Nanobody substitutions against a LysR-family regulator

The target, a LysR-family transcriptional regulator from Actinobacillus (possibly a single domain of it): MDRVQTLQVFTHVVETGSFSKAADQLNLHVSAVSKAVKYLENQLGLRLLNRTTRSLKLTAEGEAFYEKAQFLLAELEETFQDLSGVSQQAKGKLRIEMPTVVAPFVIAKLPDFQRLYPEIQLVITVSDQFE

The starting binder, a 119-residue nanobody: QVQLVESGGGLVQAGGSLRLSCGASGTDFILSTAGWYRQASGKQRELVASIGSSYITDYADSVKGRFTISRDNAKNTVYLQMNSLKPEDTAVYYCKATFIRGGDRYEYWGQGTQVTVSS

Co-folded model of the target and the binder:
């Protein structure tokens, strides 16, 4: 399971309030959903969910991470929609701006994109606007 | 105070299409789950489609393959594309949105938009 899918699984568990309900809606075994959440916690060195209650509750760190996961998934979706919108063009410059948090995921896909659209010149700007 | 406003309902012939929109105002938060419910006269309100922040969707069996839910977080809008409409799709369609803050769930409903499918 890649990191994007793992973020989606965690976000969905939070939103359904249940590992079992999330697993059913994802067409996954509950063990795969549990492993995805565990993977995130290990990678972050943080507890995201309270494991001792029957109702799922976010830890303080889990709430902060959930909000960042929502933002990241939205930015990824927008970025891939922008790239898909230019699939009808055979040539030209495509200008894409993205937050720093998104850039590694997009850069990993660039070789595949350039193979499909070799006459498109990508101009990528990575920037964050903070307030 | 979050407000949801539906649009796009109306009268359409069987086999036709409609696109429902639900605009959310009064919040800076990315909504957690958004979706569409419908209520036919004399029946209980039922889920039609939902979409989470993860873009994972859920559909009622009766609409699978015909309806598509999507969201545009930049516009705070949720859409329901309804194709191949049938008379049994006739109902008031309600937008529902939730968000999670401080571990609590908050739900909001629109006022509904009528969809009528004639044979």
């Amino acid at each position: 399971m890649d990191r994007v899918q793992t973020l989606q699984v965690f976000t969905h568990v939070v939103e359904t309030g249940s590992f079992s309900k999330a697993a059913d809606q994802l067409n996954l075994h509950v063990s795969a959903v549990s492993k995805a959440v565990k993977y995130l916690e290990n990678q972050l060195g943080l507890r995201l969910l309270n494991r001792t209650t029957r109702s799922l509750k976010l830890t303080a760190e889990g709430e902060a991470f959930y909000e960042k996961a929502q933002f990241l998934l939205a930015e990824l979706e927008e970025t891939f929609q922008d790239l898909s919108g230019v699939s009808q063009q055979a040539k030209g410059k495509l200008r894409i701006e993205m937050p720093t948090v998104v850039a590694p995921f997009v850069i990993a896909k660039l070789p595949d994109f350039q193979r499909l659209y070799p006459e498109i010149q990508l101009v990528i700007t990575v920037s964050d606007q903070f307030e | 105070q979050v407000q949801l406003v539906e649009s796009g309902g109306g009268l359409v012939q069987a086999g036709g299409s409609l696109r429902l929109s639900c605009g959310a105002s009064g919040t800076d938060f990315i909504l957690s789950t958004a979706g569409w419910y419908r209520q036919a006269s004399g029946k209980q309100r039922e889920l039609v489609a939902s979409i989470g922040s993860s873009y994972i969707t859920d559909y009622a069996d009766s609409v699978k393959g015909r309806f598509t839910i999507s969201r545009d977080n930049a516009k705070n809008t949720v859409y329901l594309q309804m194709n191949s409409l049938k008379p049994e799709d006739t109902a008031v369609y309600y937008c529902k949105a939730t968000f999670i803050r401080g571990g609590d769930r908050y739900e909001y409903w629109g006022q509904g938009t009528q969809v009528t499918v004639s044979s």

The site is mostly helical, taking in target residues between Q8 and L26 and between E63 and E77, plus loop residues G17, K57 and L58. All three of the nanobody's binding loops (CDRs) face it. Numbering is sequential along each chain, with no antibody scheme. Every structure and every verdict on binding here is computed, not measured.

Each round changes the binder and compares it with the parent, the best design so far.

Round 1. Binder Y55, in CDR2, rests against target A74 and E77. Would dropping Y55G from consideration mean missing a better binder? Result: No, predicted binding declines. Glycine keeps no lasting contact, and binder I30 shifts from target Q70 toward E63, Y66 and E67. Losing the ring probably unseats this edge of the interface.

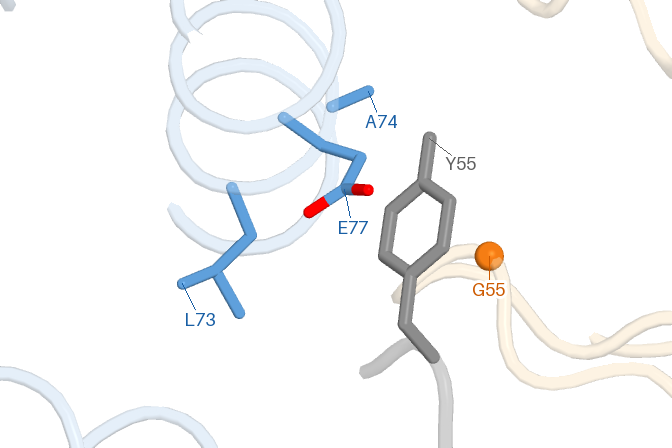
Y55G beside target L73, A74 and E77, with the old side chain gray, the new one orange and target residues blue. Each close-up shows one of several predicted models, with close polar atoms joined by dashes; only those that persist from model to model count as bonds in the text.

Round 2. Binder T33, in CDR1, only grazes target E15. Would T33R loosen the nanobody's grip? Result: Yes, the modelled grip loosens. The arginine hydrogen-bonds to target Q25, but binder S54 loses its hydrogen bond to Q8 and its contact with T11. Accommodating the long, charged chain may cost more than its new bond returns.

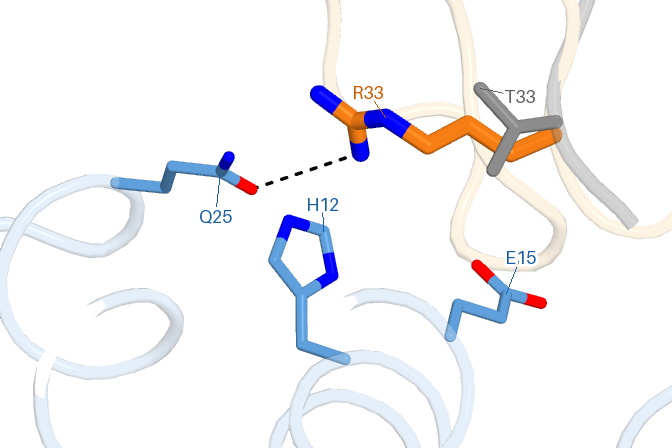
T33R with target H12, E15 and Q25.

Round 3. Y55F removes the hydroxyl from the binder ring lying against target A74 and E77. Is that harmful or helpful? Result: Neither; it is predicted to be roughly neutral, and the parent stays. Phenylalanine keeps both contacts, suggesting that the ring does the work.

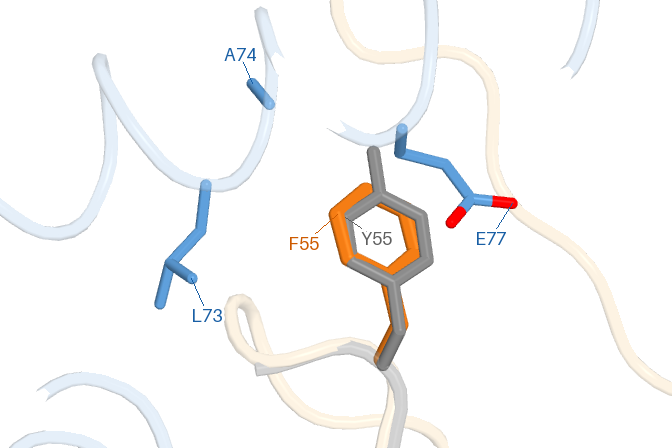
Y55F with target L73, A74 and E77.

Round 4. Binder R101, in CDR3, brushes target E63. Is R101M a poorer binder than the parent? Result: Yes, far poorer in the prediction, with no reliable placement on the target. So slight a contact does not explain this. The positive charge may matter near acidic E63, or arginine may support the loop's shape.

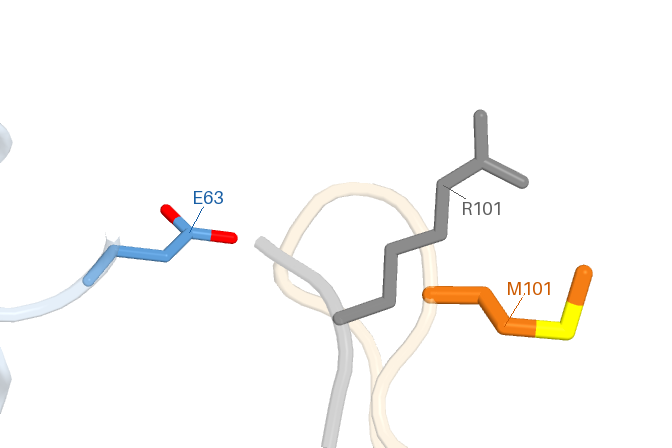
R101M laid onto the parent's pose, near target E63.

Round 5. Binder S32, in CDR1, sits against target E15 and hydrogen-bonds to Y66. Would passing over S32E forfeit a better binder? Result: No, computed binding falls sharply, and no convincing complex emerges. Glutamate is probably too large for the space, and its charge may also repel E15.

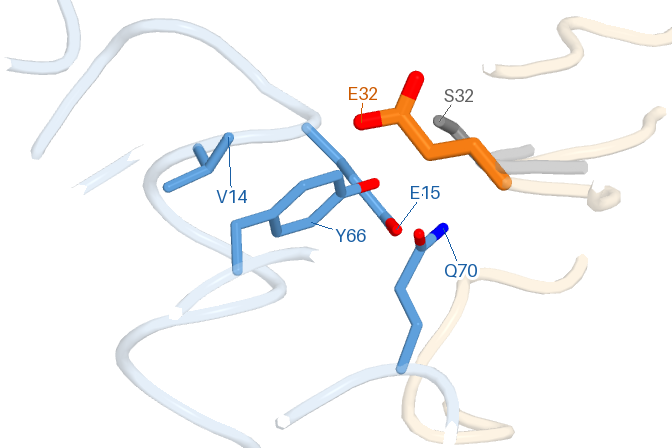
S32E laid onto the parent's pose, among target V14, E15, Y66 and Q70.

Round 6. Binder G103, in CDR3, makes only glancing contact with target E63. Would G103R lose grip on the target? Result: Yes, the predicted grip is much weaker, and the binding arrangement becomes uncertain. The loop may need glycine's backbone freedom, and arginine could also bring positive charge close to target K57.

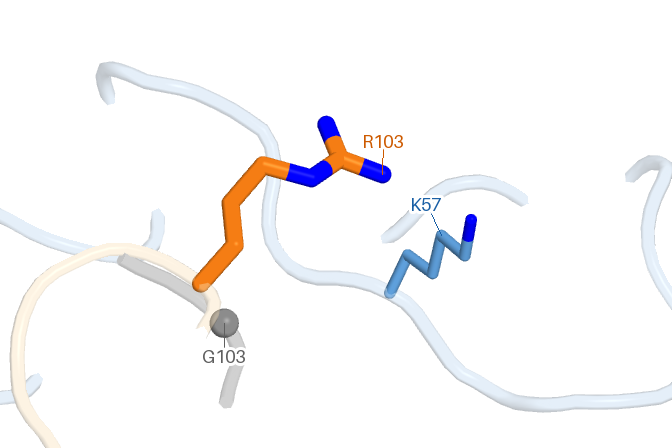
G103R laid onto the parent's pose, near target K57.

Round 7. S32F puts an aromatic ring where the binder's serine meets target E15 and Y66. Does it harm or help the complex? Result: It is predicted to be very harmful, leaving no dependable pose. An uncharged side chain fares as badly as glutamate, which points to crowding.

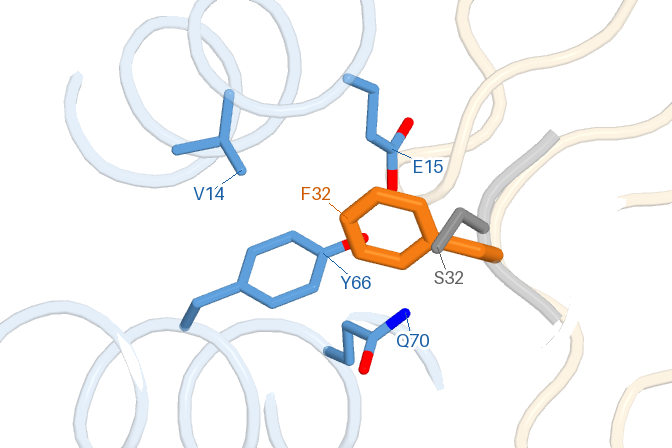
S32F laid onto the parent's pose, among target V14, E15, Y66 and Q70.

Round 8. Y55V swaps the binder ring on target A74 and E77 for a short, branched side chain. Does it bind more poorly than the parent? Result: Yes, far more poorly by prediction, and its position on the target is unsettled. Hydrophobicity alone seems insufficient without the ring's reach. The contacts do not show why valine suffers more than glycine.

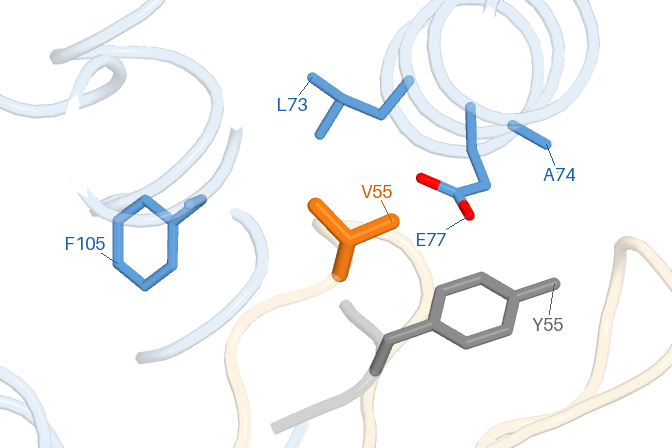
Y55V with target L73, A74, E77 and F105.

Round 9. Binder R105, in CDR3, hydrogen-bonds to the backbone of target V14 and E15. Would setting R105Y aside mean overlooking a better binder? Result: No, expected binding drops steeply, with no trustworthy docking. A rigid ring may fit poorly where a flexible chain reaches the carbonyls at the end of this helix.

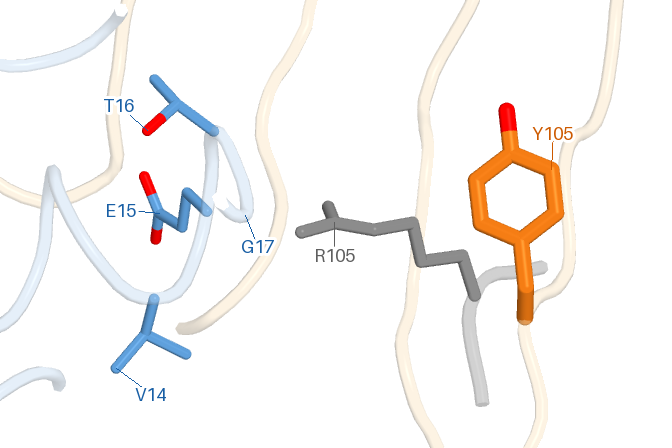
R105Y laid onto the parent's pose, beside target V14, E15, T16 and G17.

Round 10. T33L replaces the binder threonine that skims target E15. Would the grip slacken? Result: No, it is predicted to tighten, and T33L becomes the parent. Leucine nestles against target E15 and T16, while binder I56 gains contact with Q8 and binder R105 with T16. The closer fit apparently outweighs the loss of hydrogen bonds from binder I30 and S53 to target Q70.

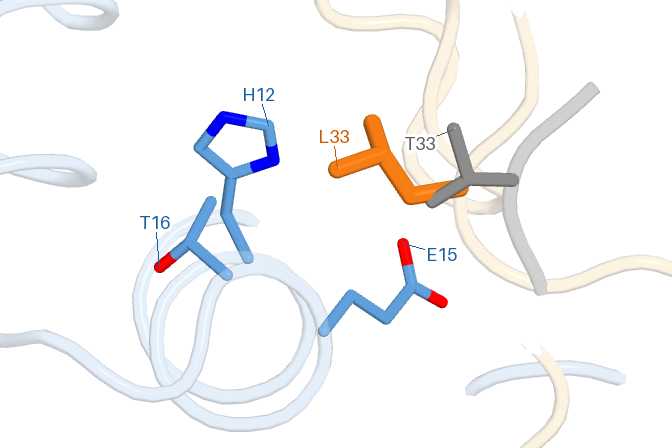
T33L with target H12, E15 and T16.

Round 11. Binder L33 now lies against target E15 and T16. Is L33F harmful or helpful? Result: Very harmful, according to the prediction. The ring keeps E15 but trades T16 for H12. Given arginine's result too, this spot seems to suit a medium-sized aliphatic side chain.

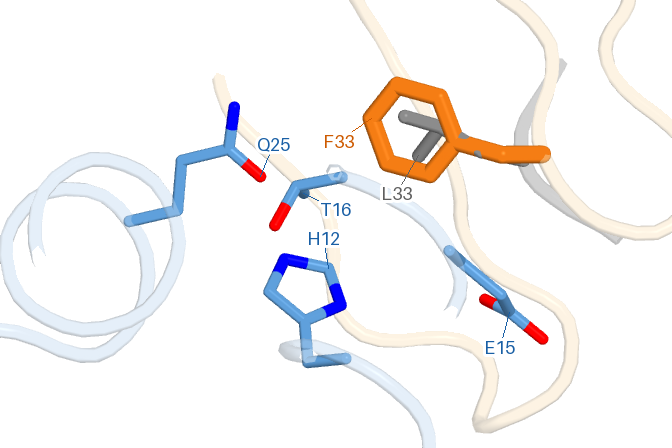
L33F with target H12, E15, T16 and Q25.

Round 12. In this parent, binder R105 hydrogen-bonds to the target's E15 backbone and leans on E15, T16 and G17. Is R105Q a poorer binder? Result: No, it is computed to be about equivalent, so the parent stays. Glutamine hardly reaches E15, and binder L33 loses its contacts, but binder S53 regains its bond to target Q70, perhaps compensating. The charge appears dispensable here, so tyrosine's problem was more likely its shape.

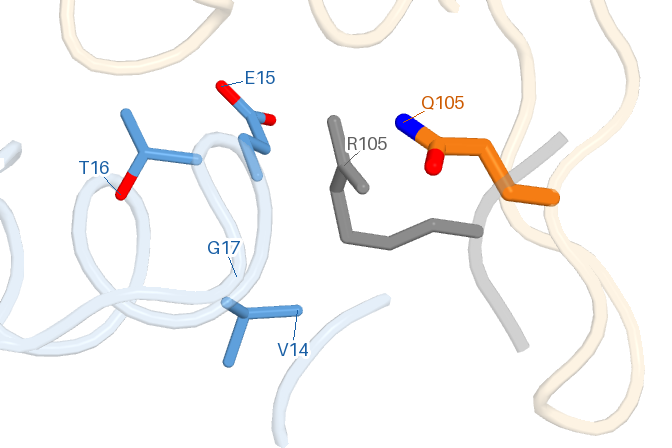
R105Q with target V14, E15, T16 and G17.

Round 13. S32M lengthens the binder side chain that touches target E15 and bonds to Y66. Would discarding it mean losing a better binder? Result: No, modelled binding declines greatly. Methionine contacts E15 and Q70 but cannot keep the Y66 bond, and binder S54 and I56 come away from target Q8. Even flexible bulk seems to wedge the partners apart.

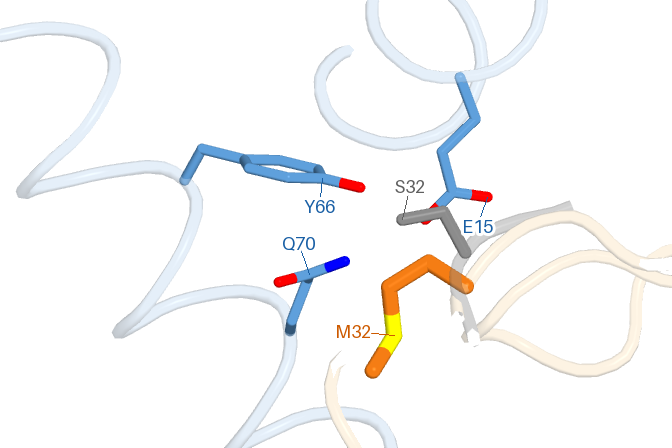
S32M with target E15, Y66 and Q70.

Round 14. Binder L31, in CDR1, has only marginal contact with target Q70. Would L31Y weaken the hold? Result: Yes, the predicted hold weakens. Tyrosine is just as marginal, while binder S32 gains a bond to target Q70 and binder R105 loses its packing against E15. These contacts offer no clear explanation.

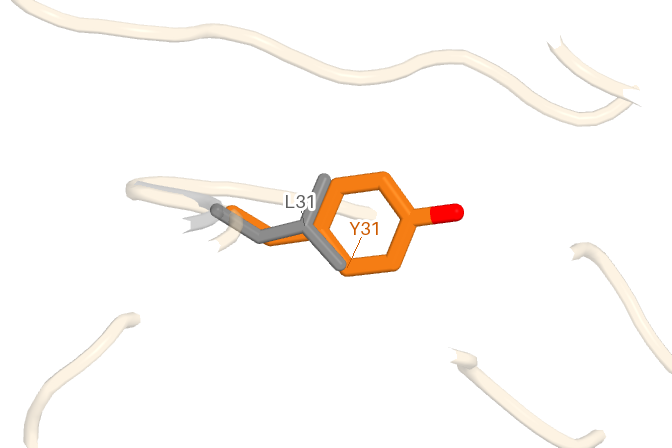
L31Y, with no target residue close enough to be drawn.

Round 15. S32G removes the binder side chain that meets target E15 and bonds to Y66. Is that harmful or helpful? Result: Helpful in the prediction, and S32G joins T33L in the parent. Glycine only brushes target E15, Y66 and Q70, and binder R105 loses its packing against E15. However, binder S53 recovers its bond to Q70, and binder G103 forms a backbone-to-backbone hydrogen bond with target L58. The freed space probably lets the loops settle better.

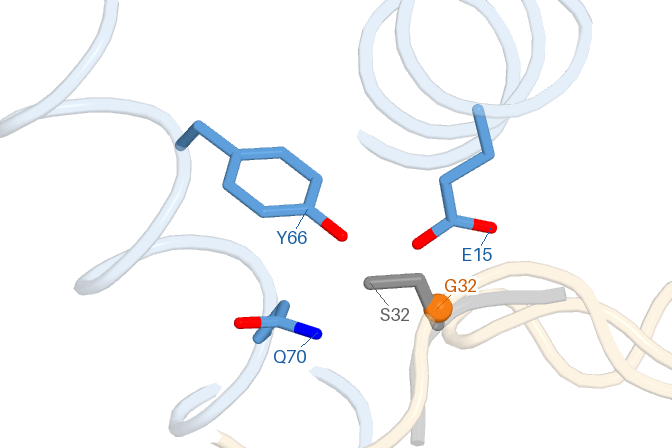
S32G with target E15, Y66 and Q70.

Round 16. Binder G32 sits lightly by target E15, Y66 and Q70. Is G32H a poorer binder than the parent? Result: Yes, it is predicted to be far poorer. Histidine presses against E15, and binder L31 and S53 both lose hydrogen bonds to target Q70. Like every larger residue tried here, it appears to crowd the interface.

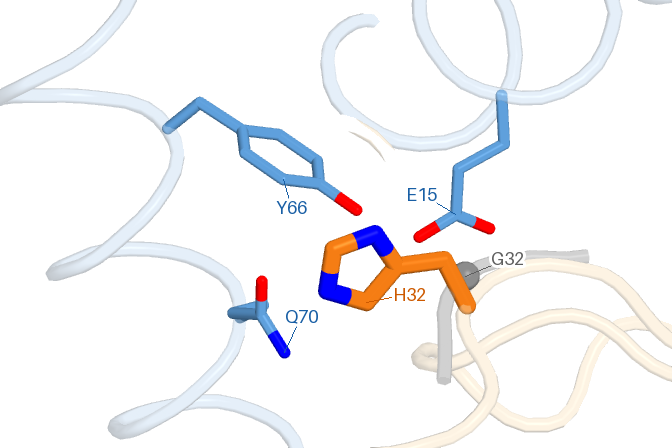
G32H with target E15, Y66 and Q70.

The best design overall carries S32G and T33L, and is predicted to bind far better than the start, with a confidently modelled interface: QVQLVESGGGLVQAGGSLRLSCGASGTDFILGLAGWYRQASGKQRELVASIGSSYITDYADSVKGRFTISRDNAKNTVYLQMNSLKPEDTAVYYCKATFIRGGDRYEYWGQGTQVTVSS

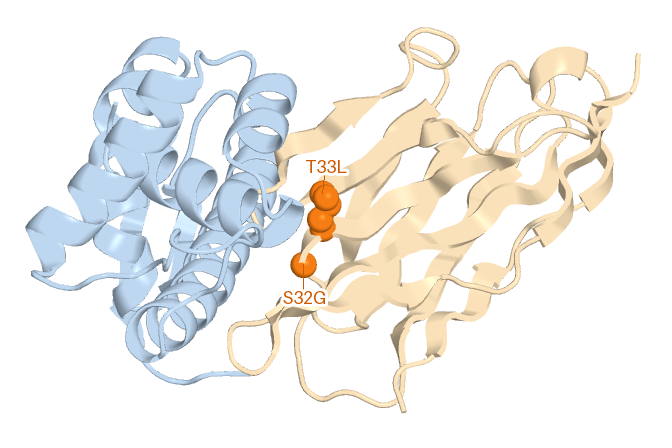
The whole final complex, with the target pale blue, the binder pale orange and side chains that differ from the start as orange spheres.

What does this target want from a binder? In CDR1, the predictions favor glycine at 32 and leucine at 33, against target E15. They disfavor anything larger than serine at 32, arginine or phenylalanine at 33, and tyrosine at 31, where the backbone bonds to target Q70.

In CDR2, they favor an aromatic ring at 55, tyrosine or phenylalanine, over target A74 and E77; glycine and valine do not stand in for it. Binder S53 bonds to target E15 and Q70, S54 bonds to Q8, and I56 covers Q8, H12 and L26, though none of these three was varied.

In CDR3, binder I100 rests on target V14 and Y66, the backbones of G102 and G103 bond to E63, G103 also bonds to L58, and D104 forms a salt bridge with K57. The predictions favor keeping R101 and G103, with a flexible polar chain at 105, arginine or glutamine, rather than tyrosine. A residue with little direct contact is not necessarily free to change.